User: The target is a GIY-YIG domain-containing protein.

Target sequence: MNYTYILRCRDGSLYTGWTNNLEKRLACHNEGKGAKYTRARRPVELAYYETFQTKEEAMRREWEIKRMTRAGKILLIEKQWKSGKK

Starting nanobody, numbered sequentially along the chain: QLQLVESGGGLVQAGGSMRLSCAASRNIKLIMAIWHRQAPGKQRELVAKITLSSTSYADSVKGRFTISRDNTKNTVYLQMNSLKVEDTAVYYCAANSGDSSVMYWGQGTQVTVSS

This is the structural model for those sequences.
Amino acid sequence: MNYTYILRCRDGSLYTGWTNNLEKRLACHNEGKGAKYTRARRPVELAYYETFQTKEEAMRREWEIKRMTRAGKILLIEKQWKSGKK
Amino acid sequence: QLQLVESGGGLVQAGGSMRLSCAASRNIKLIMAIWHRQAPGKQRELVAKITLSSTSYADSVKGRFTISRDNTKNTVYLQMNSLKVEDTAVYYCAANSGDSSVMYWGQGTQVTVSS
């Protein structure tokens, strides 16, 4: 499974990435081995994710989300937590 | 289809403790989970949430309630201590998994706190 994700950093900023192992990647970010941006802004928390069958799809979605405004990213996060099926 | 089943509710005296369970119907990795509650005639409110990286709580329960997860059992828990009459509600869990970003909801379990 491939993932596109948004992290909320300690300073409230949002970081977008992709991975094939969400748990491992999150640990790498919090250990300071993830990215320069997140290393300086630890701890980070998982705020949002989407699933894809291919890495190419996850990478494309990462690119799309990175082009969004902060407000657009917050809407994605809020929709994921507030909507659902029984 | 993913189903979530809450259990562990019932009647308890004020000041008491209770643990709720939320079990997934199939063996999946839970990524994000929440507990909501709804008292009669009131709006549904978020009680607690857990992700792979963090937990958070409503102010009204902070310090009294603890959310936790056991992915080997595909189960999310809500430990409720120092219960108050105001905690009386139907408690619902919701969760998603590593194979879908869709949140699924349980049917709820009643918690009644008597004075």

Advisor: All structures and outcomes here are computed predictions, and none has been confirmed by experiment.

User: What does S100T, in the binder's CDR3, do?

Advisor: Predicted binding is essentially unchanged. Serine and threonine both hydrogen-bond to target Y49 through their backbone, which is probably why the added methyl group matters little. The starting design remains the current lead.

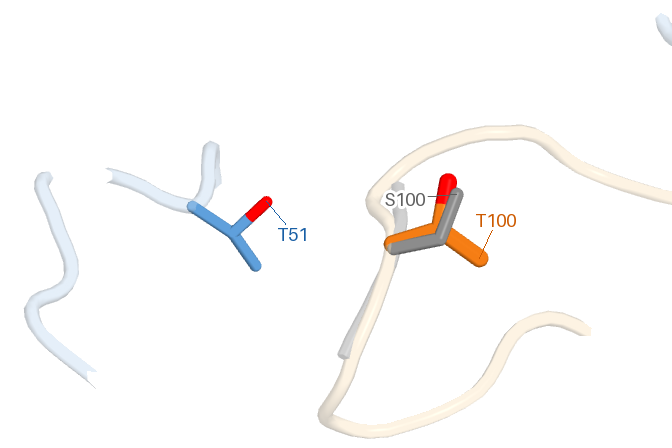
S100T near target T51, with the old side chain in gray, the new one in orange and target residues in blue. In every panel, a dashed line is a polar contact in that particular model; some don't hold up in repeat predictions, and the text doesn't count them.

User: And S101G, one position along?

Advisor: Computed binding goes down sharply. S101 rests against target Y49, and with glycine there the nanobody cannot be placed reliably on the target. Losing that contact or loosening the loop could be responsible, though no dependable structure shows which.

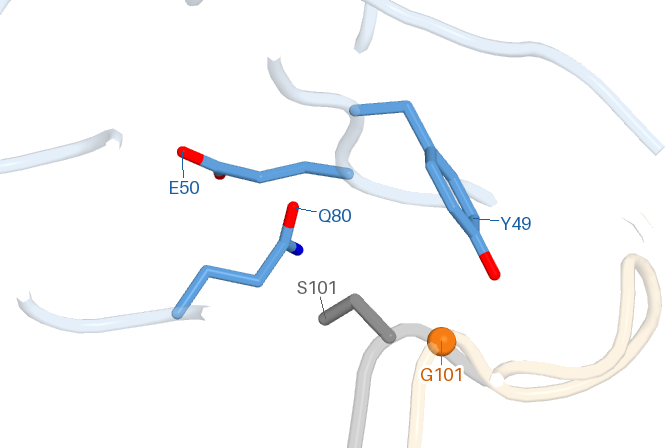
S101G with target Y49, E50 and Q80.

User: What happens with M32K in CDR1?

Advisor: Predicted binding is reduced. M32 lies against target Y49, Q80 and W81, whereas the lysine design has no trustworthy binding arrangement. Lysine is similarly long and flexible, but its charge is presumably costly to bury between aromatic rings.

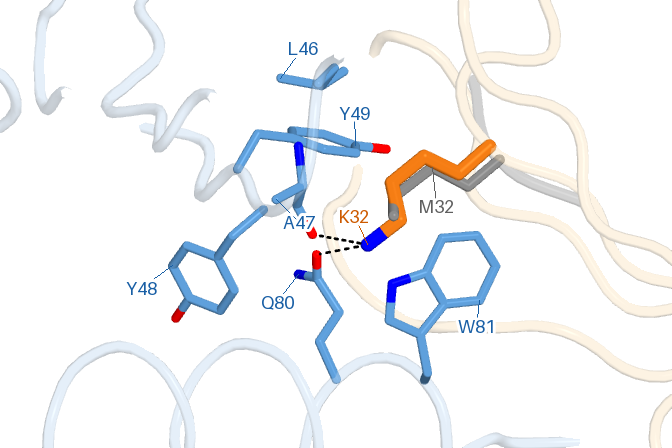
M32K with target L46, A47, Y48, Y49, Q80 and W81.

User: How does T51A in the binder's CDR2 fare?

Advisor: Predicted binding is greatly improved, and this design becomes the current lead. Threonine touches target W81, while alanine touches both W81 and L46. Elsewhere, binder M32 reaches target Y48, binder L52 reaches target L46, and framework R69 forms a salt bridge with target E23. A smaller, nonpolar side chain seems to let the binder settle closer to this hydrophobic patch.

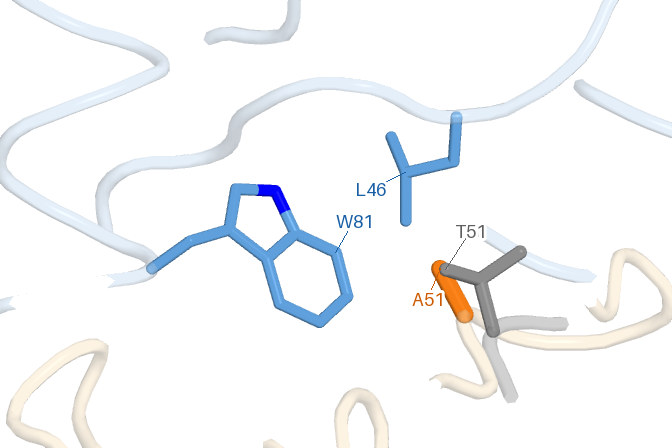
T51A with target L46 and W81.

User: With T51A carried forward, what about D99S in CDR3?

Advisor: Computed binding stays about level, so the substitution is not kept. Either residue only grazes target M1 and T51, suggesting that the negative charge contributes little. Binder M32 loses its contact with target Q80 at no evident cost.

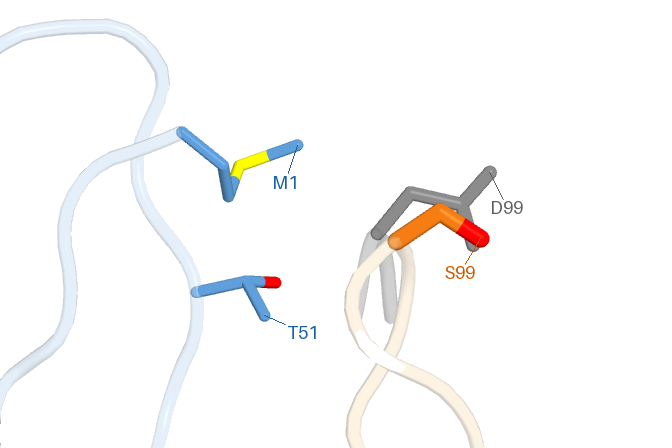
D99S with target M1 and T51.

User: Back in CDR2, what does A51F do?

Advisor: It greatly reduces predicted binding. Phenylalanine keeps alanine's contacts with target L46 and W81 and adds A47, Y48 and Y49. However, binder M32 loses target L46 and Y48, and the salt bridge from binder R69 to target E23 disappears. The ring appears to take space that M32 needs, so one residue touches more of the target while the overall fit suffers.

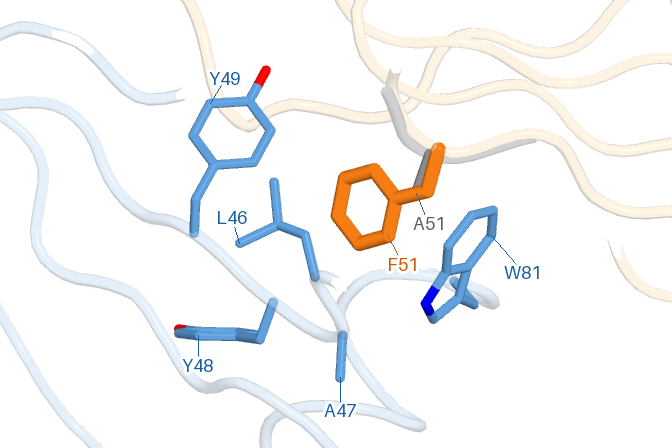
A51F with target L46, A47, Y48, Y49 and W81.

User: And L52Y next door?

Advisor: Computed binding goes down. Leucine sits against L22, E23 and L26 on a target helix and L46 on a strand, and tyrosine retains only L22 and E23. Binder K49 and S56 gain polar contacts with target E45, and K49 with the target L46 backbone, but binder M32 loses target Y48 and Q80, and A51 loses target W81. The longer, flatter side chain probably shifts CDR2, trading away packing that the polar contacts do not replace.

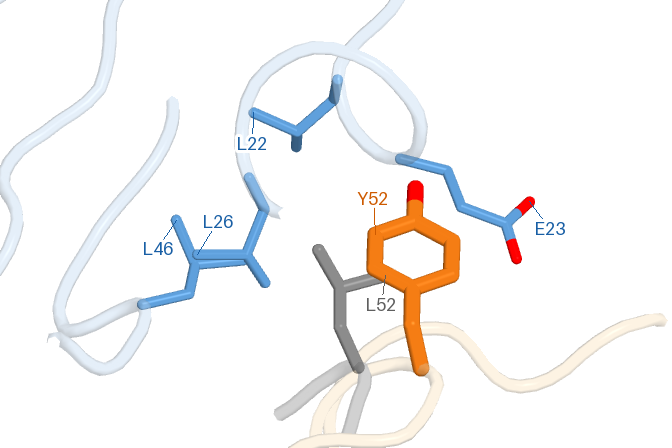
L52Y with target L22, E23, L26 and L46.

User: What is the effect of D99T in CDR3?

Advisor: Predicted binding is improved, making T51A/D99T the current lead. Threonine, like aspartate, only brushes target M1 and T51, so the contacts do not explain the gain. Charge removal alone is an unlikely cause, since serine makes no difference here. Threonine's branched shape may help set the loop's conformation.

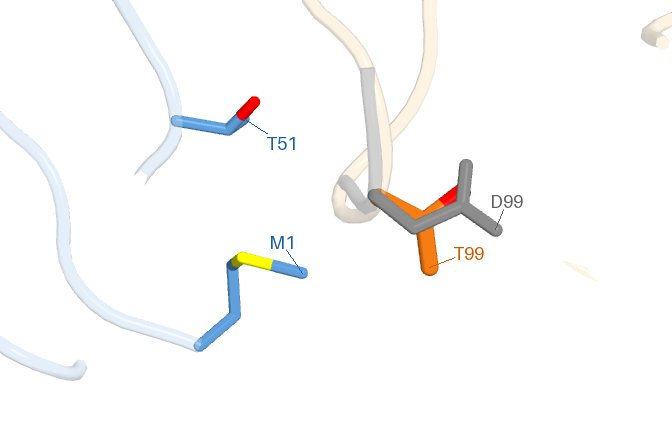
D99T with target M1 and T51.

User: On that background, how does K49D in CDR2 do?

Advisor: There is a large drop in computed binding. K49 lies against target W81, and the aspartate design yields no reliable placement. Lysine offers an aromatic ring a long hydrocarbon stem and a positive charge, and aspartate's lack of both may account for the drop.

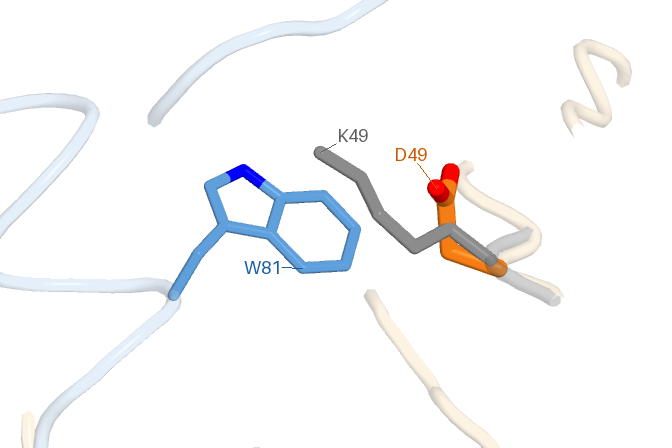
K49D laid onto the earlier design's pose, with target W81.

User: What about S101I in CDR3?

Advisor: Predicted binding is strongly reduced. In the current lead, S101 touches target Y49 and hydrogen-bonds to its backbone. Isoleucine touches target Y49 and E50 but has no hydroxyl to make that bond. Together with the glycine result, this suggests that the position needs a small side chain able to hydrogen-bond.

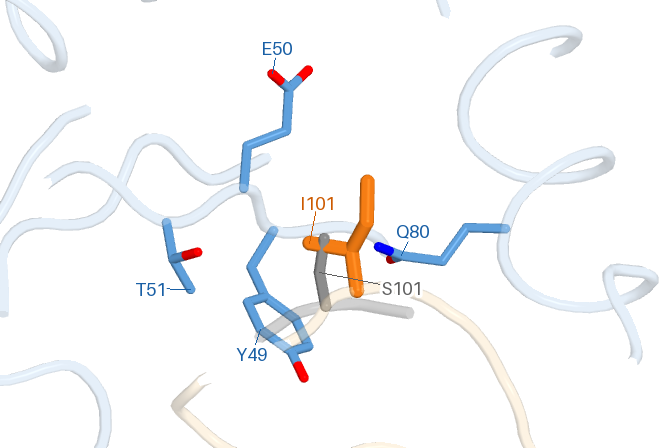
S101I with target Y49, E50, T51 and Q80.

User: What does I34G in CDR1 give?

Advisor: Computed binding falls steeply. Isoleucine presses against target W81, which glycine hardly reaches. The binder's H36 and L46 now meet that ring, but A51 loses it, M32 loses target Y48, and the R69 salt bridge breaks. Binder K49 also ends up near target R8, a like charge. Removing the side chain apparently leaves a gap that makes the interface shift.

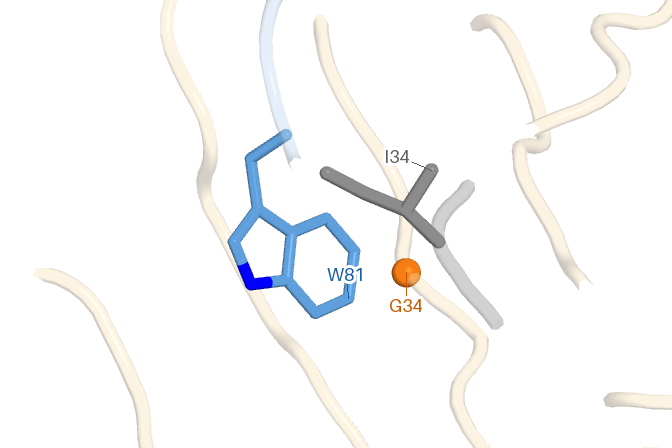
I34G with target W81.

User: And I31L, in the same loop?

Advisor: This design has reduced predicted binding. Both isomers contact target Y49, so the contacts offer no explanation. Isoleucine's branching close to the backbone may suit the local shape better.

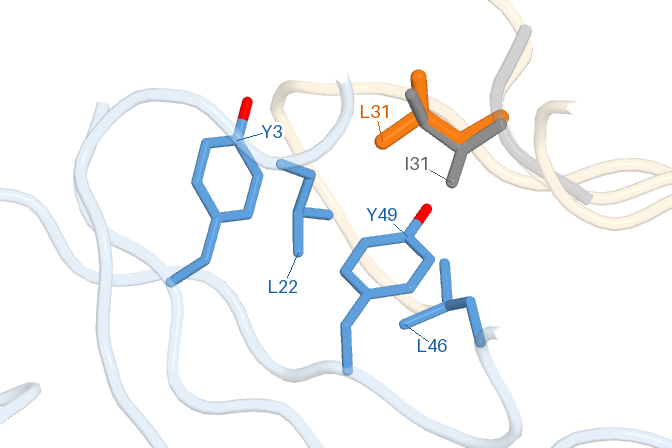
I31L with target Y3, L22, L46 and Y49.

User: How about G98E in CDR3?

Advisor: Computed binding goes up, and G98E joins T51A/D99T in the current lead. Glutamate keeps glycine's backbone hydrogen bond to target Y3 and adds no contact that would account for the gain. One possibility is that replacing a flexible glycine steadies the loop.

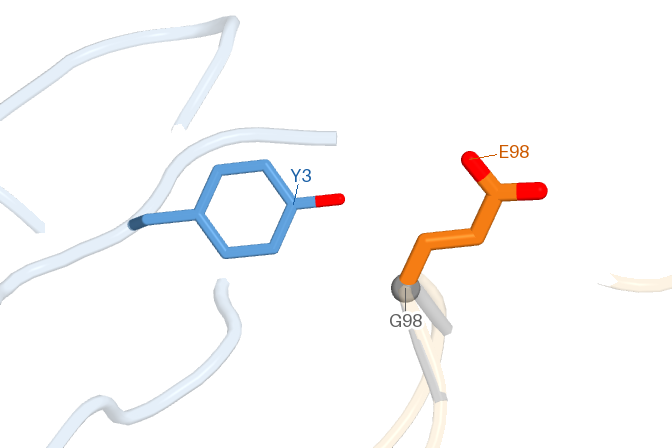
G98E with target Y3.

User: What does M32Y in CDR1 do to that design?

Advisor: Predicted binding is much reduced. Methionine now spans target L46, A47, Y48, Y49 and W81. Tyrosine hydrogen-bonds to the backbone of target L46, A47 and Y48, but gives up packing against Y48 and Y49, and binder A51 parts from target W81. Given the lysine result too, this site seems to favor a side chain that is both flexible and nonpolar.

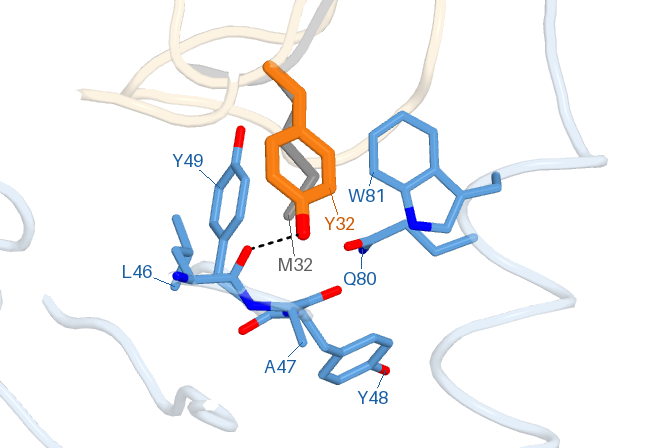
M32Y with target L46, A47, Y48, Y49, Q80 and W81.

User: And the neighboring substitution, A33W?

Advisor: It lowers computed binding. Alanine only skims target W81, and tryptophan finds no consistent contact with the target. Binder M32 and K49 both lose W81, which meets the binder's H36 and L46 instead. M32 also loses target Y48, and K49 approaches the positively charged target R8. The added bulk probably acts indirectly, by displacing its neighbors.

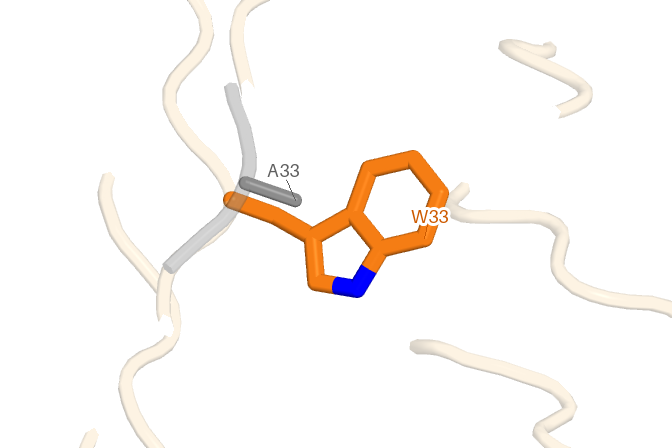
A33W, with no target residue close enough to be drawn.

User: What happens with N96Y in CDR3?

Advisor: Computed binding goes down a long way. Asparagine both touches and hydrogen-bonds to target Y49. Tyrosine still touches Y49, but also leans on target Q80 and bonds to its backbone instead. Binder S100 and S101 lose their own hydrogen bonds to Y49, with S101 switching to target T51. The ring seems to break up a polar network that the new bonds cannot make up for.

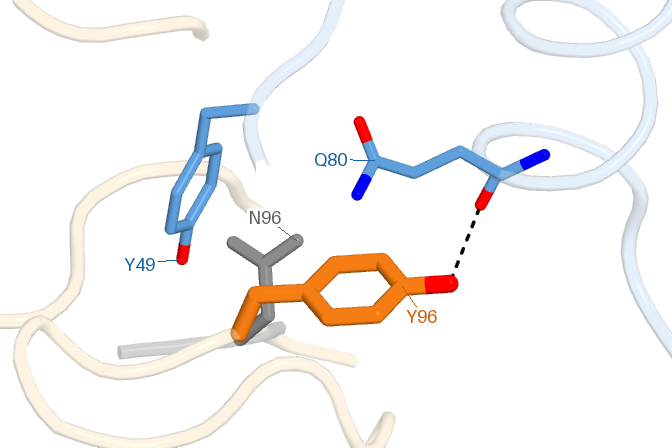
N96Y with target Y49 and Q80.

User: Which design comes out best overall?

Advisor: T51A/G98E/D99T does. Its predicted binding is greatly improved over the start, and its interface is modelled with confidence.

Final sequence: QLQLVESGGGLVQAGGSMRLSCAASRNIKLIMAIWHRQAPGKQRELVAKIALSSTSYADSVKGRFTISRDNTKNTVYLQMNSLKVEDTAVYYCAANSETSSVMYWGQGTQVTVSS

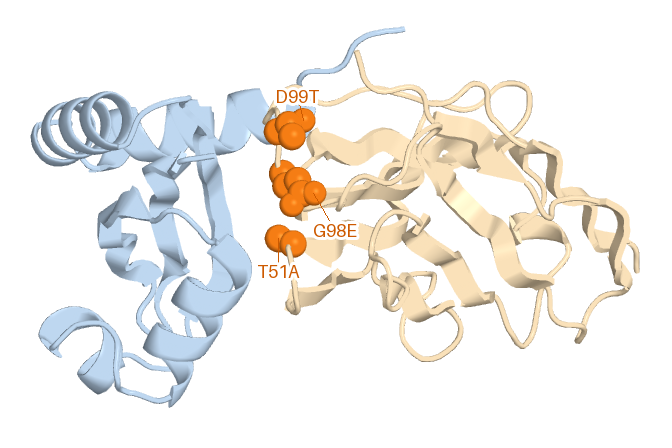
The whole final complex, with the target in pale blue, the binder in pale orange and the T51A/G98E/D99T side chains as orange spheres.

User: What does this target want from a binder?

Advisor: The predictions favor a close fit around target Y49 and W81. Flexible, nonpolar M32 on the binder bridges the two rings, I31 lies against Y49, and I34, the long K49 and the small A51 gather around W81. Binder L52 covers the adjacent helix and target L46, while positively charged K29 and R69 pair with target E23.

In CDR3, they favor compact polar side chains at N96 and S101, which hydrogen-bond to target Y49 alongside the backbone of S97 and S100. Position 100 accepts serine or threonine, and E98 and T99 are preferred for less clear reasons. Binder M103 and W105 make backbone hydrogen bonds with target K85, though no substitution probes these residues or the salt-bridge partners directly.

The predictions argue against aromatic bulk at binder positions 32, 33, 51, 52 and 96, lysine at 32, aspartate at 49, leucine at 31, glycine at 34, and glycine or isoleucine at 101. New contacts tend not to help when they cost the existing packing and hydrogen bonds around target Y49 and W81.